The target is a dinitrogenase iron-molybdenum cofactor biosynthesis domain-containing protein from Arcobacteraceae.

Target sequence: MRIVFPTVENLSYMSEVASSVKDANYFTVLNLSGQTISSVEMLENRNEDIVKLFKKNSFNALVTADTTGLPVEDLKKVGVSIFKEKNRKKVLALYSDFVQDKLTKI

Starting nanobody, numbered sequentially along the chain: EVQLVESGGGLVQPGGSLTLSCAASGSTFIPFVMAWYRQAPGKKRELVAGIFLSGKTGYADSVKGRFTISRDNAKNSVYLQMNSLRAEDTAVYYCAVEYLRGGYREHWGQGTLVTVSS

In silico complex, binder last:
């Protein structure tokens, strides 16, 4: 399972989620085996077509502070689950919220 | 209750070296992340280096090649070897830990002053 966080910084688990996908410099990607983190990756955000990007990389979930202007329905059609947490937290904190089922699913 | 004890700060000449140490106590879990941050007067606190439970590390661009982070999980301790120190490295350095097991928790030390001056 591949979970994506739009982040300001390229600091792995310590990265803070950006205020929106548009404002993110990077995508921080957690690869999960079950609920356990197996690896972390980074992609530079070039503000390309997000639906194509997520499909190309087989991303399964997006955790974001803001969904305004996102093609939510198109992302869902390609198998992406979308989670919202308005408070900008570090990736590791959001991962903990995710595995505890504390995030709002859109 | 988790406590962080920092040591190793001081006054050093440009080009010199220091080693910072930080020990975490008060939890039976091993921190997932151990990190060093710094804050210079009038500036925002910034990440210097982090080390994960896996042993993987991350560094701010400004310190790459000069600073080395390490951890000793048996002692719940994190270290920062600082070489080739510059005046711009002058700051209060803070130890921070993030626990994942037993619930997400973040804790900070009180800071140790590093002054790089001739």
């Amino acid at each position: 399972m591949r979970i994506v966080f739009p982040t300001v910084e390229n600091l792995s688990y310590m990265s803070e989620v950006a205020s929106s996908v548009k404002d993110a410099n990077y995508f921080t990607v957690l690869n999960l085996s079950g609920q356990t983190i197996s690896s972390v990756e980074m992609l530079e955000n070039r503000n390309e077509d997000i639906v194509k990007l997520f499909k190309k990389n087989s991303f399964n979930a997006l955790v974001t502070a803001d969904t305004t202007g996102l093609p939510v329905e198109d992302l869902k059609k390609v198998g992406v689950s979308i989670f919202k947490e308005k408070n900008r937290k570090k990736v590791l904190a959001l991962y903990s919220d995710f595995v505890q089922d504390k995030l709002t699913k859109i | 209750e988790v406590q962080l004890v920092e040591s190793g700060g001081g006054l050093v000449q440009p080009g010199g070296s220091l080693t910072l140490s930080c020990a975490a106590s008060g939890s039976t879990f091993i921190p997932f992340v151990m990190a060093w941050y710094r804050q210079a007067p009038g500036k925002k606190r910034e990440l210097v280096a982090g080390i994960f439970l896996s042993g993987k590390t991350g560094y701010a661009d400004s310190v790459k090649g000069r600073f080395t982070i390490s951890r000793d999980n048996a002692k719940n301790s994190v270290y920062l070897q600082m070489n080739s120190l510059r005046a711009e490295d002058t700051a209060v350095y803070y130890c921070a830990v993030e626990y994942l097991r037993g619930g997400y928790r973040e804790h900070w030390g009180q800071g140790t002053l590093v002054t790089v001056s001739s």

Every structure and binding outcome here is a computed prediction, not a measurement.

## Phe32Leu and Gly50Glu

What happens when the binder takes Phe32Leu in CDR1 and Gly50Glu in CDR2? The candidate ranks far lower than the starting design, our first reference. In that reference, Phe32 rests against the target's Tyr13 and Leu92, while Gly50 grazes its Met14. The candidate cannot be placed reliably, so we can only infer that losing the ring, or crowding Met14 with a charge, is costly.

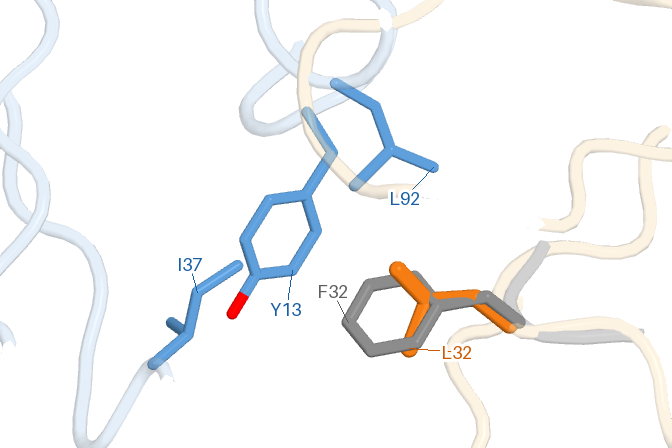
Phe32Leu beside target Tyr13, Ile37 and Leu92, with the old side chain gray, the new one orange and target residues blue. In every panel, a dashed line is a polar contact in that particular model; only those that persist from model to model count as bonds in the text.

## Phe32Arg and Tyr104Leu

What if Phe32Arg comes with Tyr104Leu in CDR3? The ranking is about unchanged, and the reference stays. Phe32 and Tyr104 both lie against target Leu92, with Tyr104 also covering Ala93, yet neither replacement keeps a consistent contact. The binder sits differently, so this tie says little about what the original arrangement tolerates.

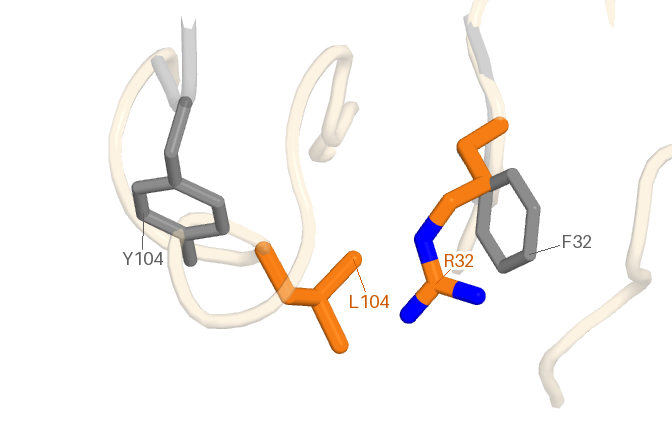
Tyr104Leu and Phe32Arg, with the old binder overlaid on the new pose and no target residue near enough to draw.

## Phe52Val and Tyr104Phe

How does the binder fare with Phe52Val in CDR2 and Tyr104Phe? It ranks much worse, with no dependable binding geometry. Phe52 spans target Ser12, Tyr13 and Met14, a stretch that valine may be too short to cover. Tyr104 loses its hydroxyl at the same time, so the effects cannot be separated.

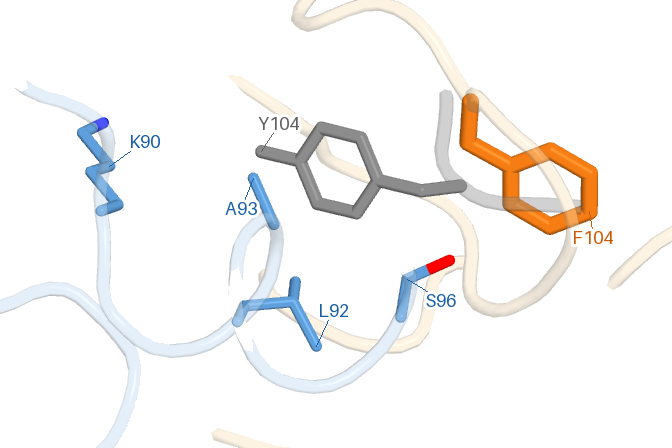
Tyr104Phe near target Lys90, Leu92, Ala93 and Ser96.

## Phe32Asp and Tyr104Phe

And if Tyr104Phe is paired with Phe32Asp instead? This too ranks far lower. The new contacts are unknown because the placement is uncertain. Aspartate is short and costly to strip of water, which plausibly makes it a poor substitute for a ring against target Tyr13 and Leu92.

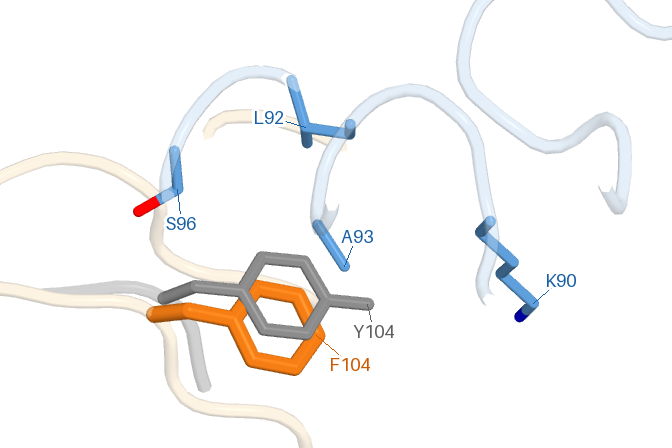
Tyr104Phe overlaid on the reference pose, beside target Lys90, Leu92, Ala93 and Ser96.

## Phe32Asp and Glu98Asp

What about Phe32Asp with Glu98Asp in CDR3? The pair ranks far worse. Both original residues touch target Leu92, and the substitutions leave two short acids where that hydrophobic side chain would sit. This may be the trouble, though no trustworthy pose emerges to show it.

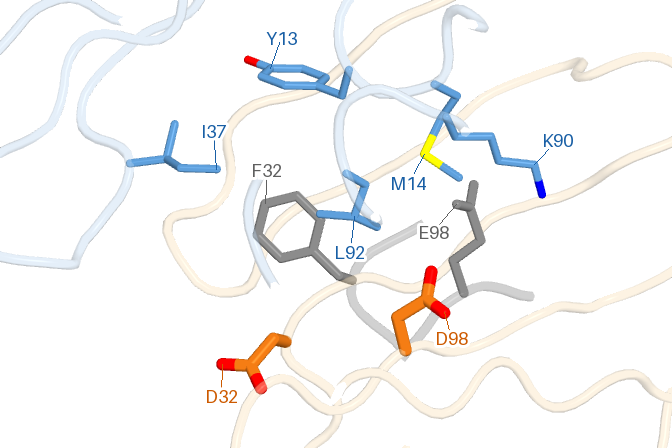
Glu98Asp and Phe32Asp with target Tyr13, Met14, Ile37, Lys90 and Leu92.

## Glu98Leu and Tyr104Arg

Where do Glu98Leu and Tyr104Arg take the design? It ranks much lower, and its position on the target is unresolved. Leucine looks compatible with target Leu92, which Glu98 contacts. Arginine, however, replaces a ring on Leu92 and Ala93 with a positive charge near target Lys90, so repulsion is one possible cause.

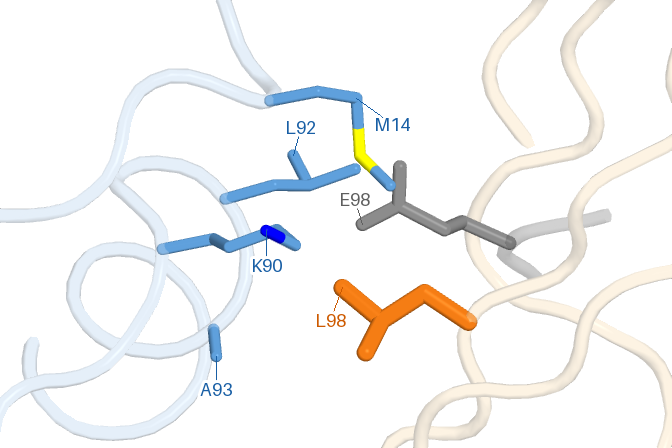
Glu98Leu among target Met14, Lys90, Leu92 and Ala93.

## Phe32Met and Tyr104Trp

What follows from Phe32Met and Tyr104Trp, both largely hydrophobic? The candidate ranks far worse and finds no convincing pose. The original rings share target Leu92, and a flexible methionine and a bulkier tryptophan may not reproduce that fit. Hydrophobicity alone seems insufficient.

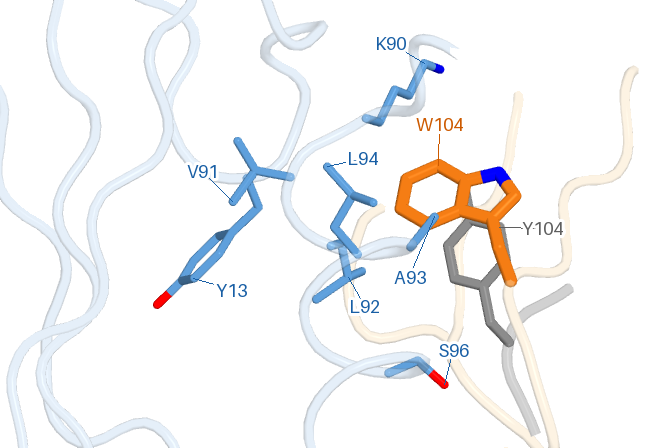
Tyr104Trp overlaid on the reference pose, near target residues including Lys90, Leu92 and Ala93.

## Phe32Tyr and Gly50Glu

How does Phe32Tyr do alongside Gly50Glu? It ranks far lower, again without a reliable placement. Tyrosine retains a ring that could meet target Tyr13 and Leu92, so suspicion falls on glutamate replacing the tiny glycine beside target Met14. Still, the added hydroxyl could also matter.

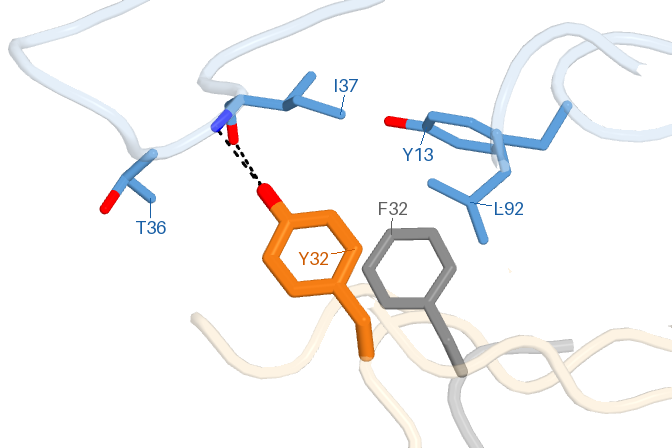
Phe32Tyr beside target Tyr13, Thr36, Ile37 and Leu92.

## Phe52Asp and Glu98Ala

What if Phe52Asp adds an acid while Glu98Ala removes one? This candidate ranks higher, and both substitutions enter the new reference. Asp52 trades the ring's contact with target Ser12, Tyr13 and Met14 for a hydrogen bond to Tyr13. Where Glu98 presses on target Leu92, Ala98 only brushes Leu92 and Met14.

Elsewhere, binder Tyr37 loses its hydrogen bond to target Lys90, and binder Leu47 leaves Met14. The new bond, or the removal of charge from a hydrophobic patch, may outweigh those losses, but neither substitution is tested alone.

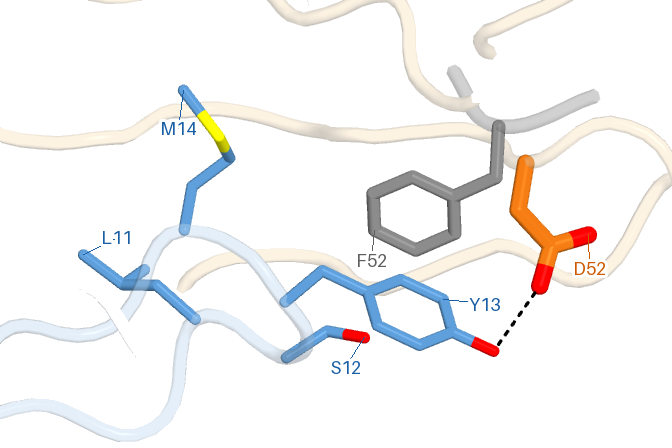
Phe52Asp beside target Leu11, Ser12, Tyr13 and Met14.

## Phe32Asp and Leu100Phe

How does this reference respond to Phe32Asp with Leu100Phe in CDR3? The result ranks much worse. In the reference, Phe32 nestles among target Tyr13, Ile37 and Leu92, and Leu100 meets the helical residues Leu92 and Tyr95. Charge at one site or bulk at the other could disrupt that packing, but the modelled complex is too uncertain to say.

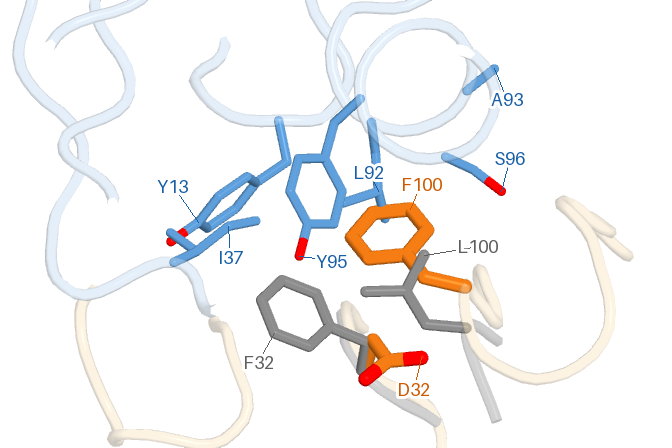
Leu100Phe and Phe32Asp overlaid on the reference pose, near target residues including Tyr13, Ile37, Leu92 and Tyr95.

## Asp52Gly and Tyr104Phe

What do Asp52Gly and Tyr104Phe do together? They rank far lower than the reference. Phe104 keeps tyrosine's contacts with target Leu92 and Ala93, whereas Gly52 loses the hydrogen bond to target Tyr13 and makes no lasting contact. That points toward position 52, without clearing Tyr104Phe.

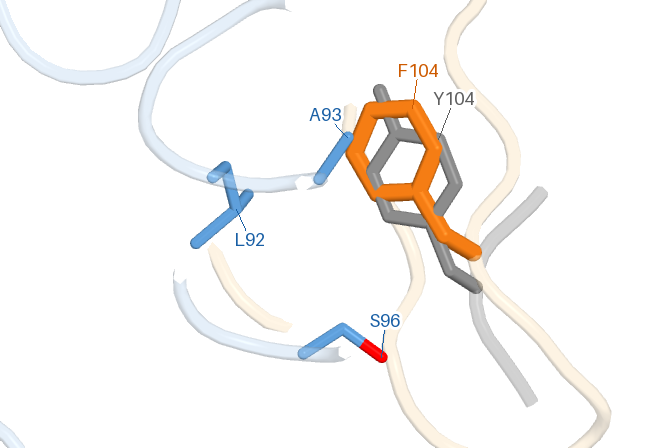
Tyr104Phe with target Leu92, Ala93 and Ser96.

## Val33Leu and Lys56Val

What comes of Val33Leu in CDR1 and Lys56Val in CDR2? The candidate ranks better and becomes the reference. Val33 hardly reaches target Leu92, but the longer leucine settles against Tyr13, Met14 and Leu92. At position 56, a hydrogen bond to the backbone of target Ser38 gives way to packing against that residue. Fuller coverage of the hydrophobic patch is a likely contributor, though the credit belongs to the pair.

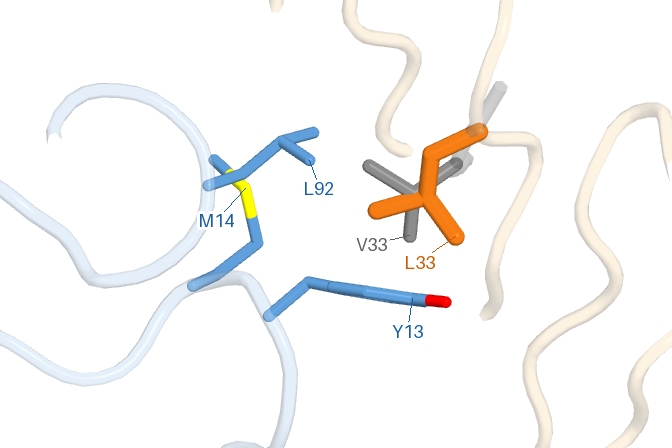
Val33Leu beside target Tyr13, Met14 and Leu92.

## Leu33Phe and Val56Ile

What happens when both positions grow, through Leu33Phe and Val56Ile? The design ranks higher, and both are carried forward. Phe33 stays on target Tyr13 and Met14 but gives up Leu92, while Ile56 remains against target Ser38. Binder Ala96 now reaches Met14, and binder Glu106 loses its packing against target Lys90. The contacts alone do not explain the gain, although a ring may fit the tyrosine and methionine more closely.

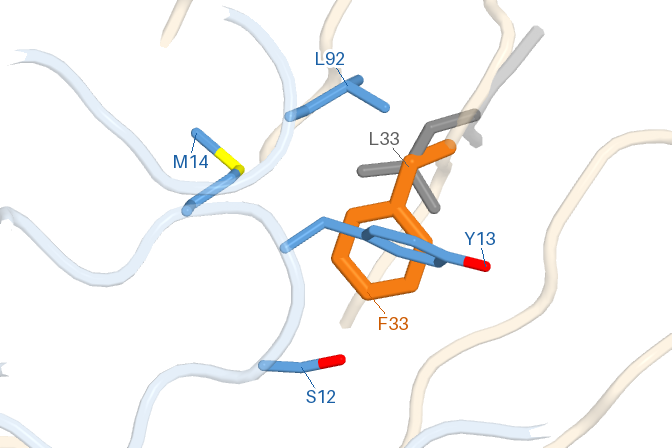
Leu33Phe near target Ser12, Tyr13, Met14 and Leu92.

## Leu100Phe and Tyr104Phe

How does CDR3 take Leu100Phe with Tyr104Phe? The candidate ranks lower. Phe100 keeps target Leu92 but exchanges Tyr95 for Ser96, and binder Ala96 parts from target Met14. Phe104 preserves the contacts with target Lys90, Leu92 and Ala93. Leucine may therefore suit the helix better at position 100, though the missing hydroxyl at 104 could contribute.

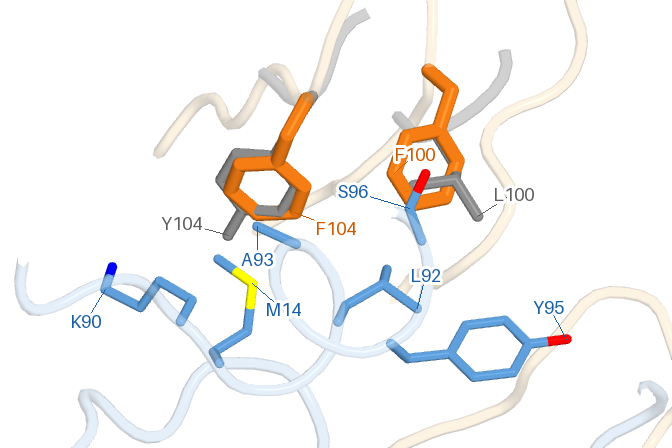
Tyr104Phe and Leu100Phe among target Met14, Lys90, Leu92, Ala93, Tyr95 and Ser96.

## Phe32Asp and Tyr104Phe revisited

Where do Phe32Asp and Tyr104Phe stand against the current reference? They rank far worse. Phe104 holds the same target partners as tyrosine, but Asp32 lets go of Tyr13, Ile37 and Leu92. Also gone are binder Arg45's salt bridge to target Glu9, Asp52's hydrogen bond to target Tyr13 and Ile56's contact with target Ser38. This suggests that Phe32 helps seat the wider interface.

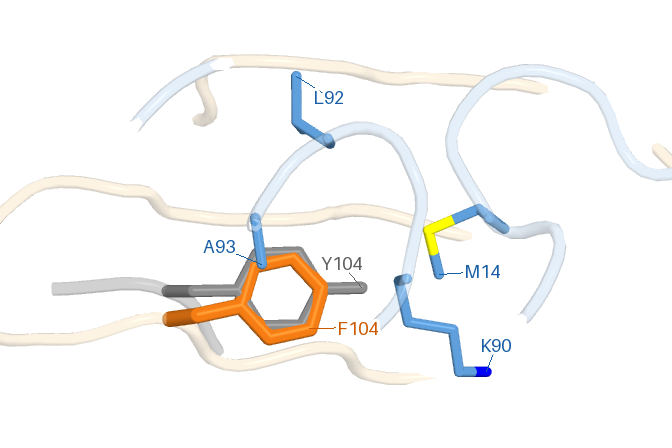
Tyr104Phe beside target Met14, Lys90, Leu92 and Ala93.

## Phe32Asp and Leu53Arg

What if Phe32Asp is joined by Leu53Arg in CDR2? The candidate ranks much lower. Neither leucine nor arginine at position 53 engages the target consistently. Asp32 merely skims target Leu92, where phenylalanine fits against Tyr13, Ile37 and Leu92, so position 32 is the likelier cause.

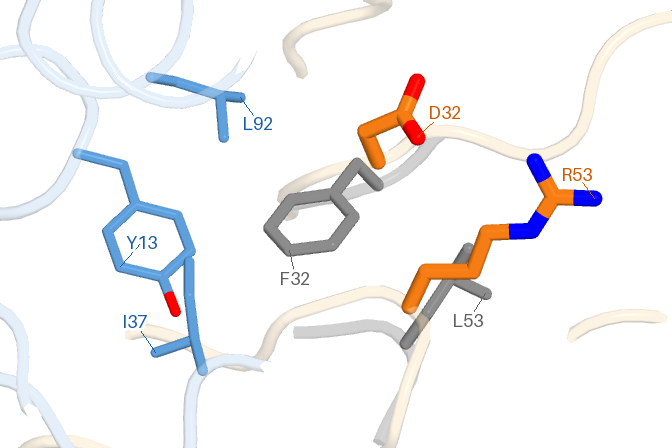
Phe32Asp and Leu53Arg with target Tyr13, Ile37 and Leu92.

## What this target wants

The best design carries Val33Phe, Phe52Asp, Lys56Ile and Glu98Ala. It ranks far higher than the start, and its interface is predicted with confidence.

Final sequence: EVQLVESGGGLVQPGGSLTLSCAASGSTFIPFFMAWYRQAPGKKRELVAGIDLSGITGYADSVKGRFTISRDNAKNSVYLQMNSLRAEDTAVYYCAVAYLRGGYREHWGQGTLVTVSS

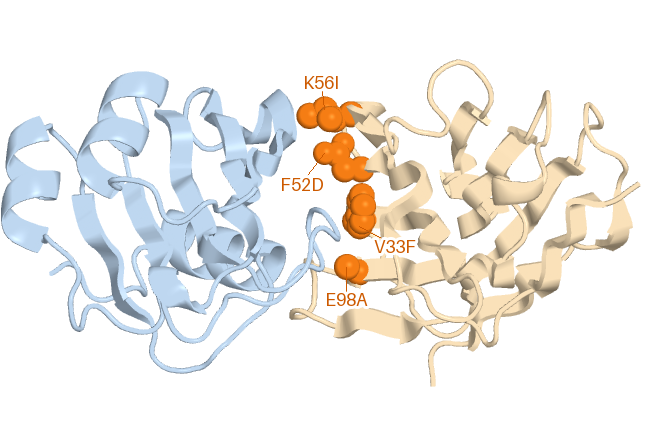
The whole final complex, with the target pale blue, the binder pale orange and side chains that differ from the start as orange spheres.

The predictions favor hydrophobic coverage of target Tyr13, Met14 and Leu92. On the binder, that means aromatic rings at 32 and 33, leucine at 100 and tyrosine at 104 along the target helix, and small alanines at 96 and 98 beside Met14. Framework Tyr37, Leu47 and Trp108 extend the coverage across target Leu11 and Met14, while a branched hydrophobic residue at 56 meets Ser38.

Polar groups in the favored model have specific partners. Binder Asp52 hydrogen-bonds to target Tyr13, and Tyr37 to the backbone of target Leu11. Binder Arg45 and Glu106 form salt bridges with target Glu9 and Lys90, respectively.

The predictions disfavor candidates with aspartate at 32, glutamate at 50, valine or glycine at 52, or phenylalanine at 100, and none that replaces Phe32 or Tyr104 ranks higher than its reference. Because every substitution comes with a partner, these preferences for individual positions remain inferences.